The target is a replication protein from Chloroflexota.

Target sequence: MTQIIKTFTPGKEREQLSKAIVITIRNFMRQTEPDADTVDMVAFIILALREISDGIDQSVAAWEKRGYWVKADKYRLEWQWTGEFSSKLGLAFDALEWKTISTLLIEIMHRFGNLKVSDRHRMGKPWMGANLQYQKQRK

Starting minibinder, the first reference: RKRERVRRLLRRFRRAAERSRELLSSSDFEDPAEGGLFDFVLEFAESSYEFLVRNDSDEISDEFLDFIEEFIEMREKFVRLQEREERRRR

Structure prediction before any mutation:
């Protein structure tokens, strides 16, 4: 997935990332062994949650600067779990603790439980290459 | 009713877990990567089971239960496939 945008619509980006995470978790549950695709899927989810969290932090900071404290608090409460889960998943992934990874993925899927993603989605395999990206950012 | 649906899912998970435990006791795992395949599938199933036990069935969305049901179906298919492979190796 390539982003070539100097500006963006934060809500649309979050929606796309959220759907990509759901698609990735659905494909993860079809895996029968921790192969290269499995590793990419987990790495993608870590990075996507981090991207969502970063975008929320930016929006919250902008609203707080303008005095919209109630709106900022509402968004923070709705989305702050994304940063927490990205960090937890990253630690479990680095240690290859598949029980912890599985627990976190179930909880992530539950958090997105009301999100509807069509079987005819056009996102393809959003996780491709994510482990390489994750390992570079890790350093 | 969600309670009844959750009870059915829990029974399916318990049955699949019992079959998986039999496979583990009969399987010859010396390589952690090979045991990782079984552990990988078992961990996700166990996490799903624990989640359903821990949470009030009335607070779980139907969409999430659809997801969990898809997973237990795949888990059941995985167990059947592994049982066939074990018979071939005999």
């Amino acid at each position: 997935m390539t982003q070539i945008i100097k500006t963006f619509t934060p809500g649309k980006e979050r929606e796309q990332l959220s759907k990509a995470i759901v698609i990735t978790i659905r494909n993860f549950m079809r895996q029968t062994e921790p192969d290269a695709d499995t590793v990419d899927m987990v790495a993608f989810i870590i990075l996507a949650l981090r991207e969502i969290s970063d975008g929320i932090d930016q929006s919250v900071a902008a609203w707080e600067k303008r005095g919209y404290w109630v709106k900022a608090d509402k968004y923070r409460l709705e989305w702050q779990w994304t940063g927490e889960f990205s960090s937890k998943l990253g630690l479990a992934f680095d240690a290859l603790e598949w029980k912890t990874i599985s627990t976190l993925l179930i909880e992530i899927m539950h958090r997105f439980g009301n999100l509807k993603v069509s079987d005819r989605h056009r996102m393809g395999k959003p996780w491709m290459g994510a482990n390489l990206q994750y390992q570079k950012q890790r350093k | 009713r969600k309670r009844e649906r959750v009870r059915r899912l829990l029974r399916r998970f318990r049955r699949a877990a019992e079959r998986s435990r039999e496979l583990l006791s009969s399987s010859d795992f010396e390589d952690p990567a090979e045991g990782g395949l079984f552990d990988f599938v078992l961990e996700f199933a166990e996490s799903s089971y624990e989640f359903l036990v821990r949470n009030d069935s009335d607070e779980i969305s139907d969409e999430f239960l659809d997801f969990i049901e898809e997973f237990i179906e795949m888990r059941e298919k995985f167990v059947r496939l592994q049982e066939r492979e074990e018979r071939r190796r005999r």

Every structure and binding outcome described here comes from computational prediction, not from measurement.

The first mutant is F71->N, in binder helix 3, where the phenylalanine rests against target M29. The computed result is much tighter binding, and this mutant becomes the reference. The asparagine still touches M29, while binder E63 gains a salt bridge to target K116 and binder F78 leaves target T32. A smaller, polar side chain here may let the helix settle differently against the target.

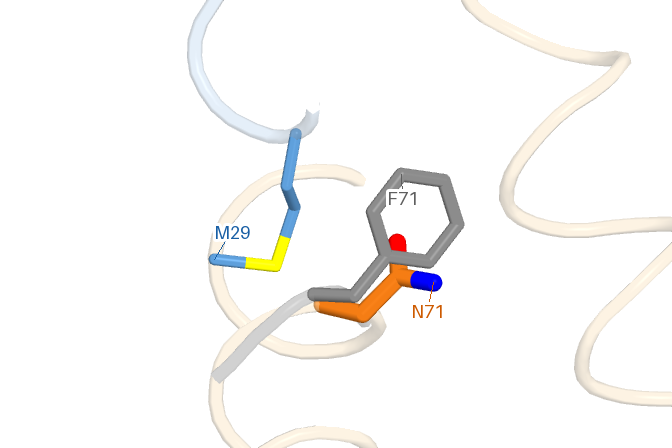
F71->N beside target M29, with the old side chain gray, the new one orange and the target residue blue. Throughout, dashed lines are the polar contacts of just the one model drawn; the discussion ignores those that don't recur across predictions.

F64->Y adds a hydroxyl to a helix 3 ring that lies against target I106, M109 and H110. On this prediction, the change would make binding much weaker, so F64 stays. The tyrosine keeps M109 and H110 but loses I106. Burying a hydroxyl without a hydrogen-bond partner is costly, which may push the ring out of position.

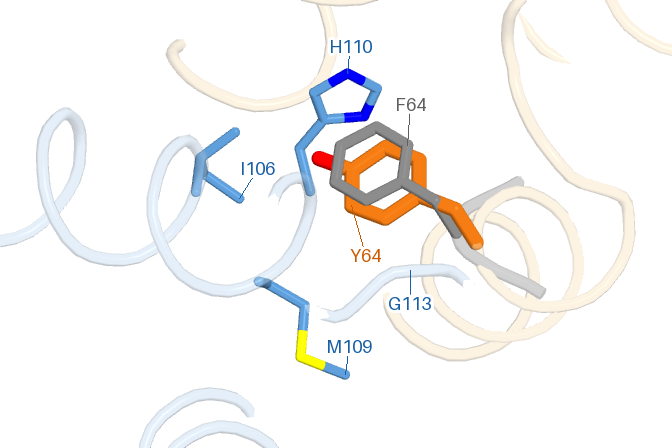
F64->Y with target I106, M109, H110 and G113.

F67->L shrinks a helix 3 residue that spans target I25, R26, M29, I106 and M109. If it is introduced, the predicted verdict is a large impairment, and F67 is kept. The mutant cannot be placed reliably on the target. Leucine is hydrophobic too, but it probably cannot cover this broad patch as the ring does.

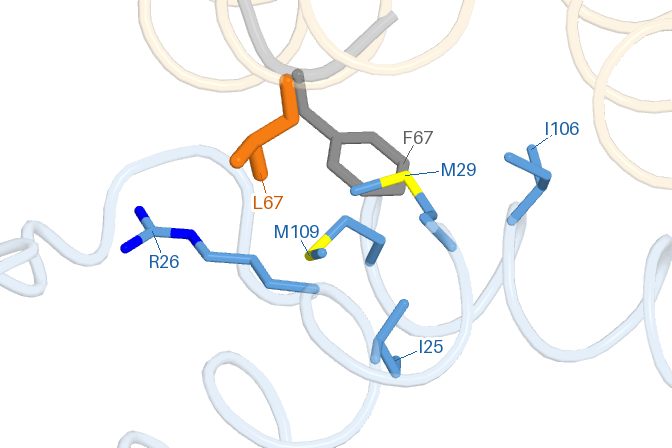
F67->L with target I25, R26, M29, I106 and M109.

In helix 2, S47->L replaces a serine that touches target S102 and hydrogen-bonds to target T103. Binding is computed to be much weaker, and the reference stands. No trustworthy bound arrangement emerges. A plausible reading is that the two proteins lie too close here to admit a bulky, branched side chain.

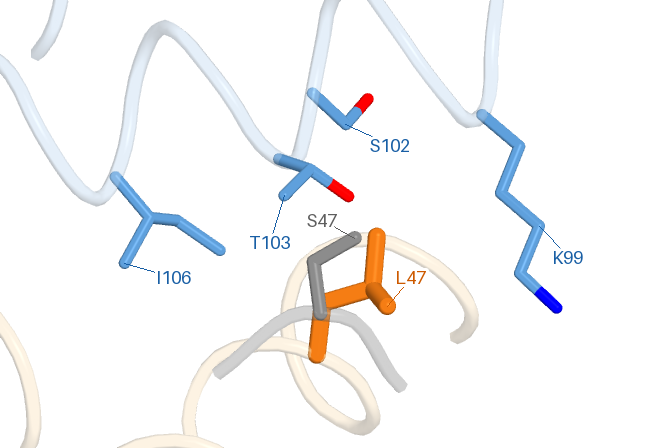
S47->L with target K99, S102, T103 and I106.

E59->A/F64->Y pairs a change at a loop glutamate, which only grazes target H110, with tyrosine in place of the ring that meets target I106, M109 and H110. The pair is predicted to make binding much weaker, and neither change is kept. A59 still grazes H110, Y64 again loses I106, and binder F51 loses target E107. Since F64->Y alone does similar harm, the tyrosine is the likely cause.

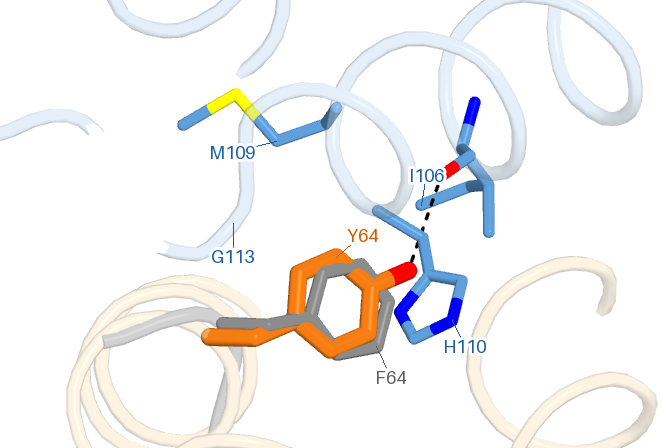
F64->Y, from the pair E59->A/F64->Y, with target I106, M109, H110 and G113.

M74->D puts an acid in helix 3 where methionine brushes target M29 and R30. With this change, the expected verdict is about the same binding, so M74 remains. The aspartate does form a salt bridge with R30. The attraction may only repay the cost of drawing two charged groups partly out of water, as often happens at a protein surface.

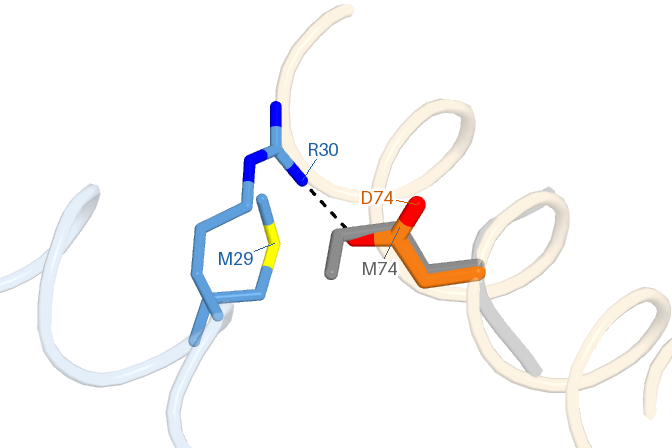
M74->D with target M29 and R30.

E70->W replaces a helix 3 glutamate that leans on target M29 and forms a salt bridge with target R30. The computation gives much weaker binding, and E70 is retained. The mutant's placement is too uncertain for its contacts to be read. The lost charge, the added bulk or both could be responsible.

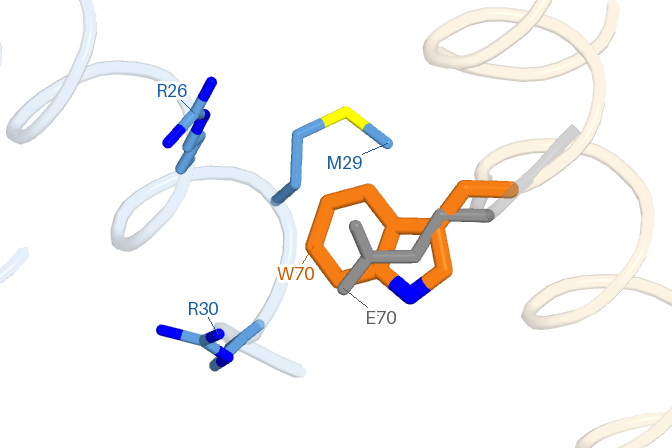
E70->W with target R26, M29 and R30.

L37->H alters a helix 2 leucine that sits against target E33. As modelled, it would make binding stronger, and it joins the reference. The histidine keeps the contact and adds a hydrogen bond to E33, while binder R54 gains a salt bridge to target E107. A side chain able to donate a hydrogen bond probably suits this acidic loop residue better than a hydrocarbon does.

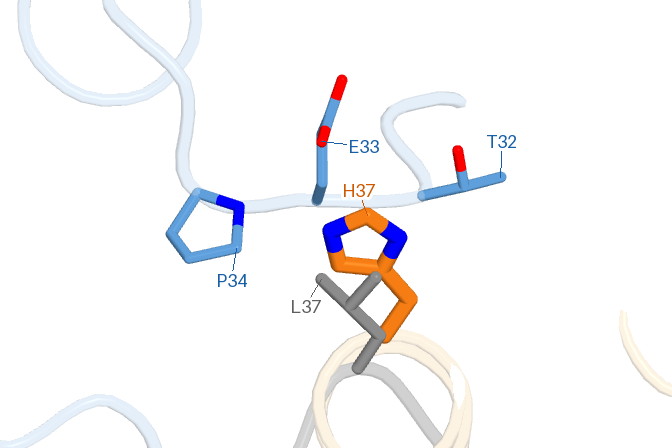
L37->H with target T32, E33 and P34.

S47->M returns to the helix 2 serine that touches target S102 and hydrogen-bonds to T103. If methionine goes in, the predicted verdict is impairment, so the reference holds. Methionine lies against target K99, S102 and T103, but the hydrogen bond is gone. Its flexible chain may fit more easily than leucine while still crowding the site; touching more of the target need not mean fitting it better.

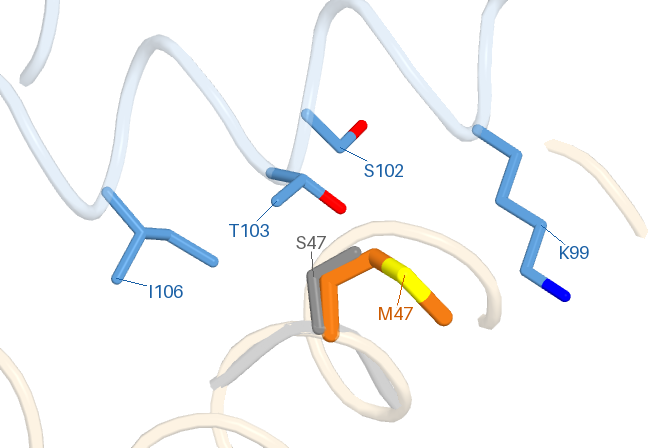
S47->M with target K99, S102, T103 and I106.

S47->A/E63->R trims that same serine and reverses the charge of the helix 3 glutamate that forms a salt bridge with target K116. The computed result is tighter binding, and both changes are carried forward. A47 keeps target S102 without the hydrogen bond to T103, and R63 still touches K116, now with like charges close together. Losing these polar interactions does not explain a gain. Alanine's small size and preference for helices may help, but neither change is tested alone, so neither can take the credit.

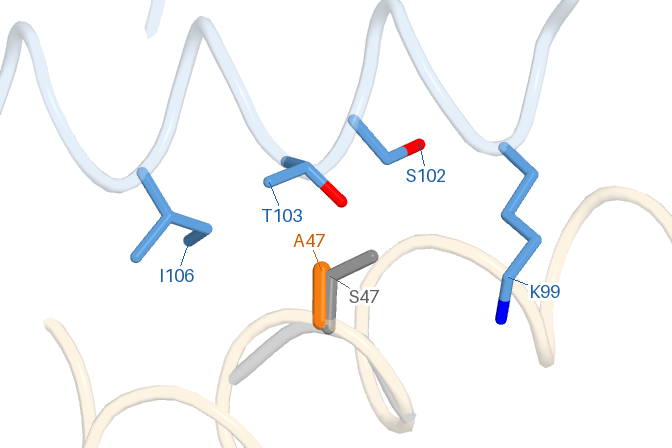
S47->A, from the pair S47->A/E63->R, with target K99, S102, T103 and I106.

F51->W enlarges a helix 2 ring that covers target I106, E107 and H110. On this prediction, binding would be little different, and F51 stays. Tryptophan holds I106 and H110 but gives up E107, while binder M74 picks up target M29. The site seems to tolerate a larger aromatic ring without rewarding it.

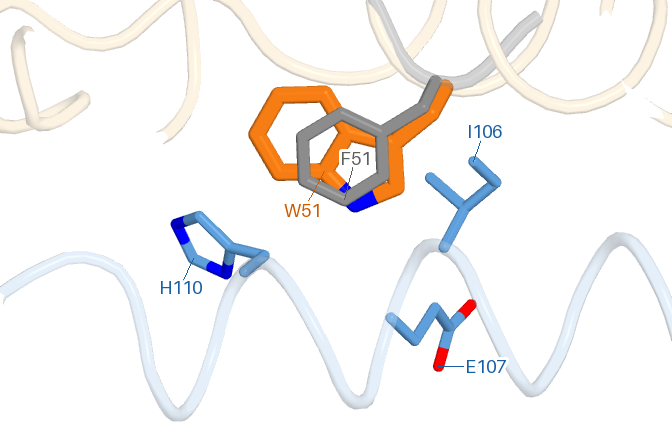
F51->W with target I106, E107 and H110.

R75->V changes a helix 3 arginine that has no lasting contact with the target. If it is introduced, the modelled verdict for binding is improvement, and the mutant becomes the reference. Valine makes no lasting contact either. Binder M74 shifts from target R30 to M29, and binder F40 loses target T38. The effect is presumably indirect, and these contacts do not explain it.

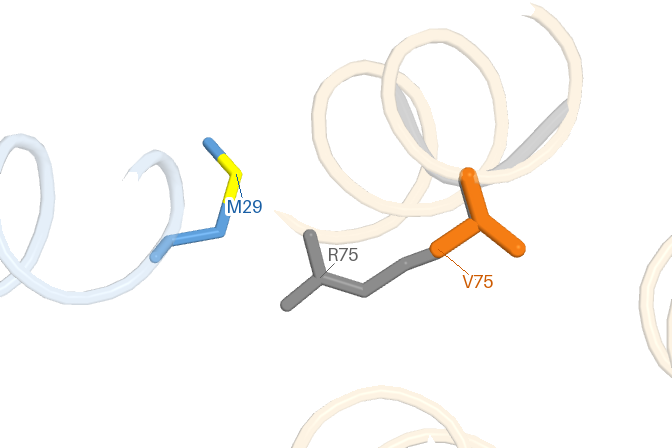
R75->V with target M29.

F40->T removes a helix 2 ring that lies along the target loop at Q31, T32, E33 and P34 and reaches target W98. Binding is computed to be weaker, so F40 is kept. Threonine touches only E33 and P34; binder H37 also loses its hydrogen bond to E33, and binder F78 loses T32. The large ring probably seats the binder on this loop and so supports other contacts there.

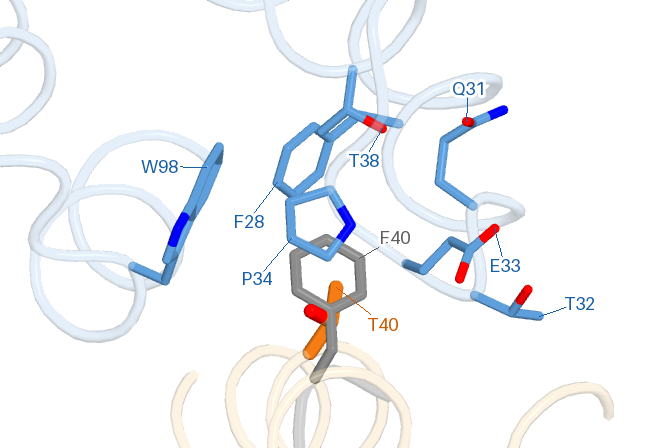
F40->T with target F28, Q31, T32, E33, P34, T38 and W98.

E43->I replaces a helix 2 glutamate that rests on target K99. The prediction leaves binding about where it is, and the change is not adopted. Isoleucine touches both K99 and target W98. The negative charge appears dispensable, or else the added hydrophobic contact makes up for its loss.

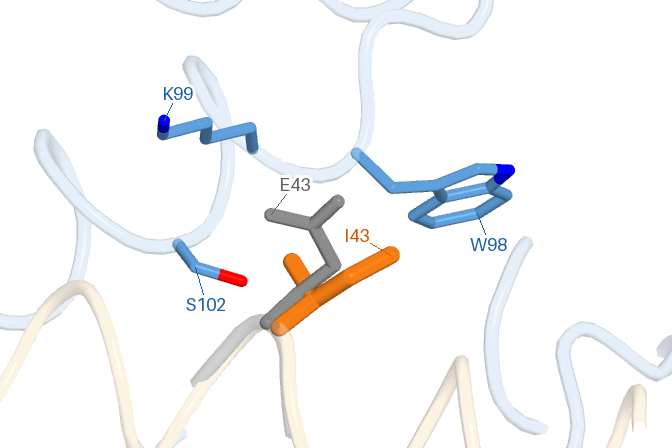
E43->I with target W98, K99 and S102.

N71->M puts a hydrophobic side chain back where the helix 3 asparagine meets target M29. With methionine in place, the expected verdict is impaired binding, and N71 stays. The new residue touches M29, just as phenylalanine and asparagine do, so the contact alone cannot tell them apart. Both larger, nonpolar residues fare worse than asparagine, which suggests a preference for small size, polarity or both.

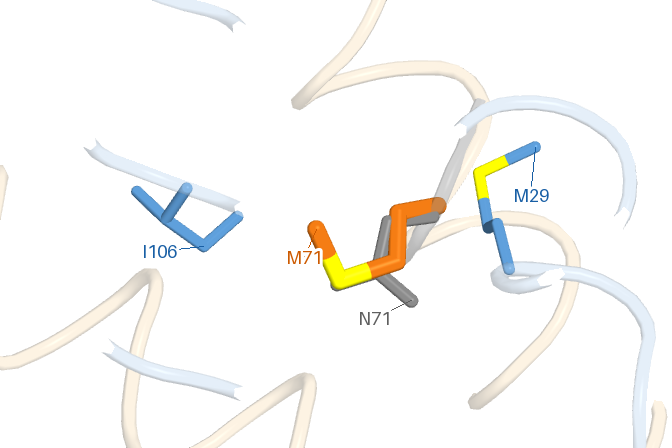
N71->M with target M29 and I106.

I60->L swaps one isomer for another at a binder loop position that only skims target H110. The computed result is essentially unaltered binding, and the reference keeps I60. Leucine skims H110 in the same way. With so little contact, the position of the branch probably matters little.

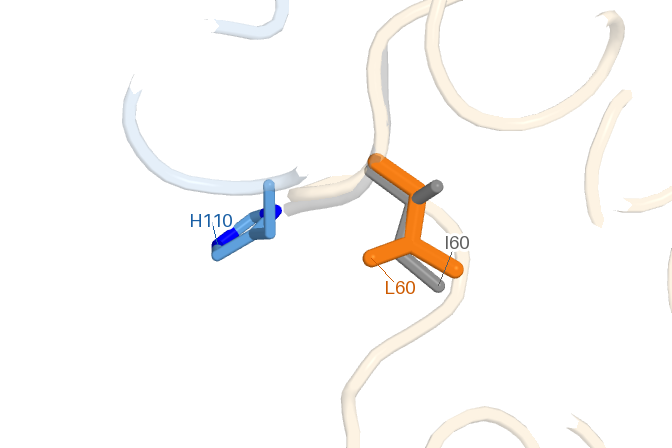
I60->L with target H110.

F40->T/D56->V removes the ring that meets target Q31, T32, E33, P34 and W98, along with a binder loop aspartate that has no stable target contact. On this prediction, the pair would make binding much weaker, and both are dropped. T40 now touches target F28, Q31 and E33, V56 finds no stable partner on the target, and binder M74 gains target R30. The loss exceeds that of F40->T alone, so valine may add a cost, perhaps by straining the binder's loop.

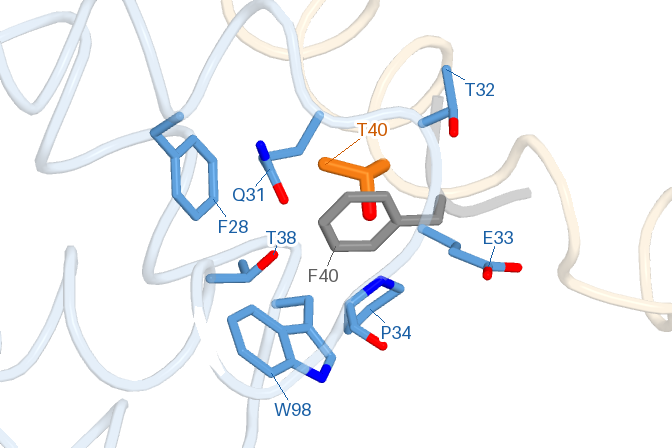
F40->T, from the pair F40->T/D56->V, with target F28, Q31, T32, E33, P34, T38 and W98.

F44->W enlarges a helix 2 ring set among target F28, M29, S102 and I106. If it is introduced, the predicted verdict is a large impairment, so F44 remains. Tryptophan keeps those partners and reaches target L105, but binder E70 loses its salt bridge to target R30 and binder M74 loses M29. The extra bulk may wedge helix 3 away from the target.

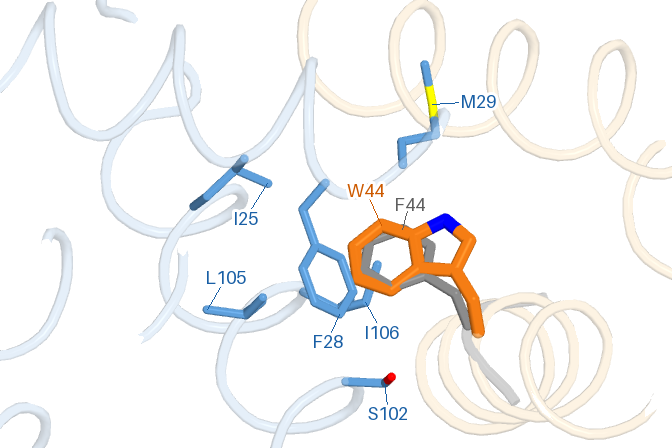
F44->W with target I25, F28, M29, S102, L105 and I106.

E22->A changes a glutamate in binder helix 1 that makes no persistent contact with the target. Computed binding is about the same, and the reference is unchanged. Alanine makes no such contact either, as expected for a position away from the interface.

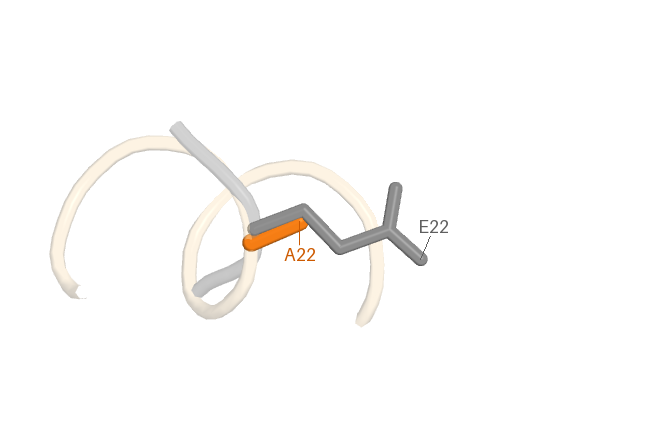
E22->A, with no target residue near enough to be drawn.

The best design overall carries L37->H/S47->A/E63->R/F71->N/R75->V. It is predicted to bind much more tightly than the starting minibinder, and its interface is modelled with confidence.

Its sequence: RKRERVRRLLRRFRRAAERSRELLSSSDFEDPAEGGHFDFVLEFAEASYEFLVRNDSDEISDRFLDFIEENIEMVEKFVRLQEREERRRR

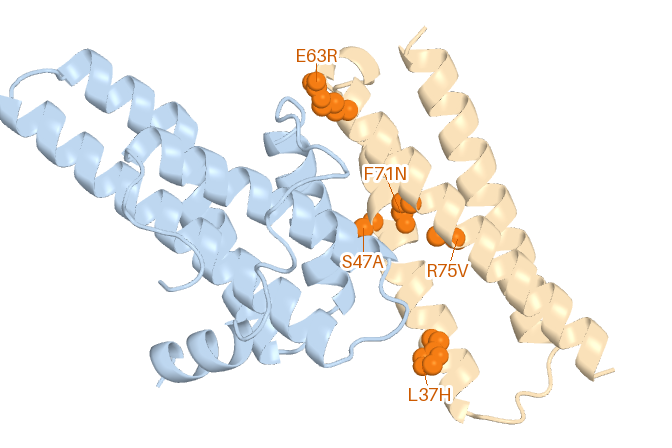
The whole final complex, with the target pale blue, the binder pale orange and the side chains that differ from the start as orange spheres.

Against this target, the predictions favor a core of phenylalanines on binder helices 2 and 3. F44, F64 and F67 cover the largely hydrophobic surface around target M29, I106 and M109, while F40 holds the target loop from Q31 to P34 together with W98. The fit appears exacting, and the predictions argue against threonine at 40, tryptophan at 44, tyrosine at 64 and leucine at 67. Binder position 51, over target I106 and H110, accepts either phenylalanine or tryptophan.

Around that core, the predictions favor histidine at binder position 37 to hydrogen-bond with target E33, glutamate at 70 to pair with target R26 and R30, and asparagine over a large hydrophobic residue at 71. Binder position 47 is best kept small, as alanine or serine, avoiding leucine and methionine. Valine is favored at 75 for reasons the contacts leave open, and arginine at 63 is supported only together with alanine at 47. An added salt bridge at binder position 74 or hydrophobic contact at 43 brings no clear predicted gain, so the priority is to preserve the aromatic core and avoid crowding it.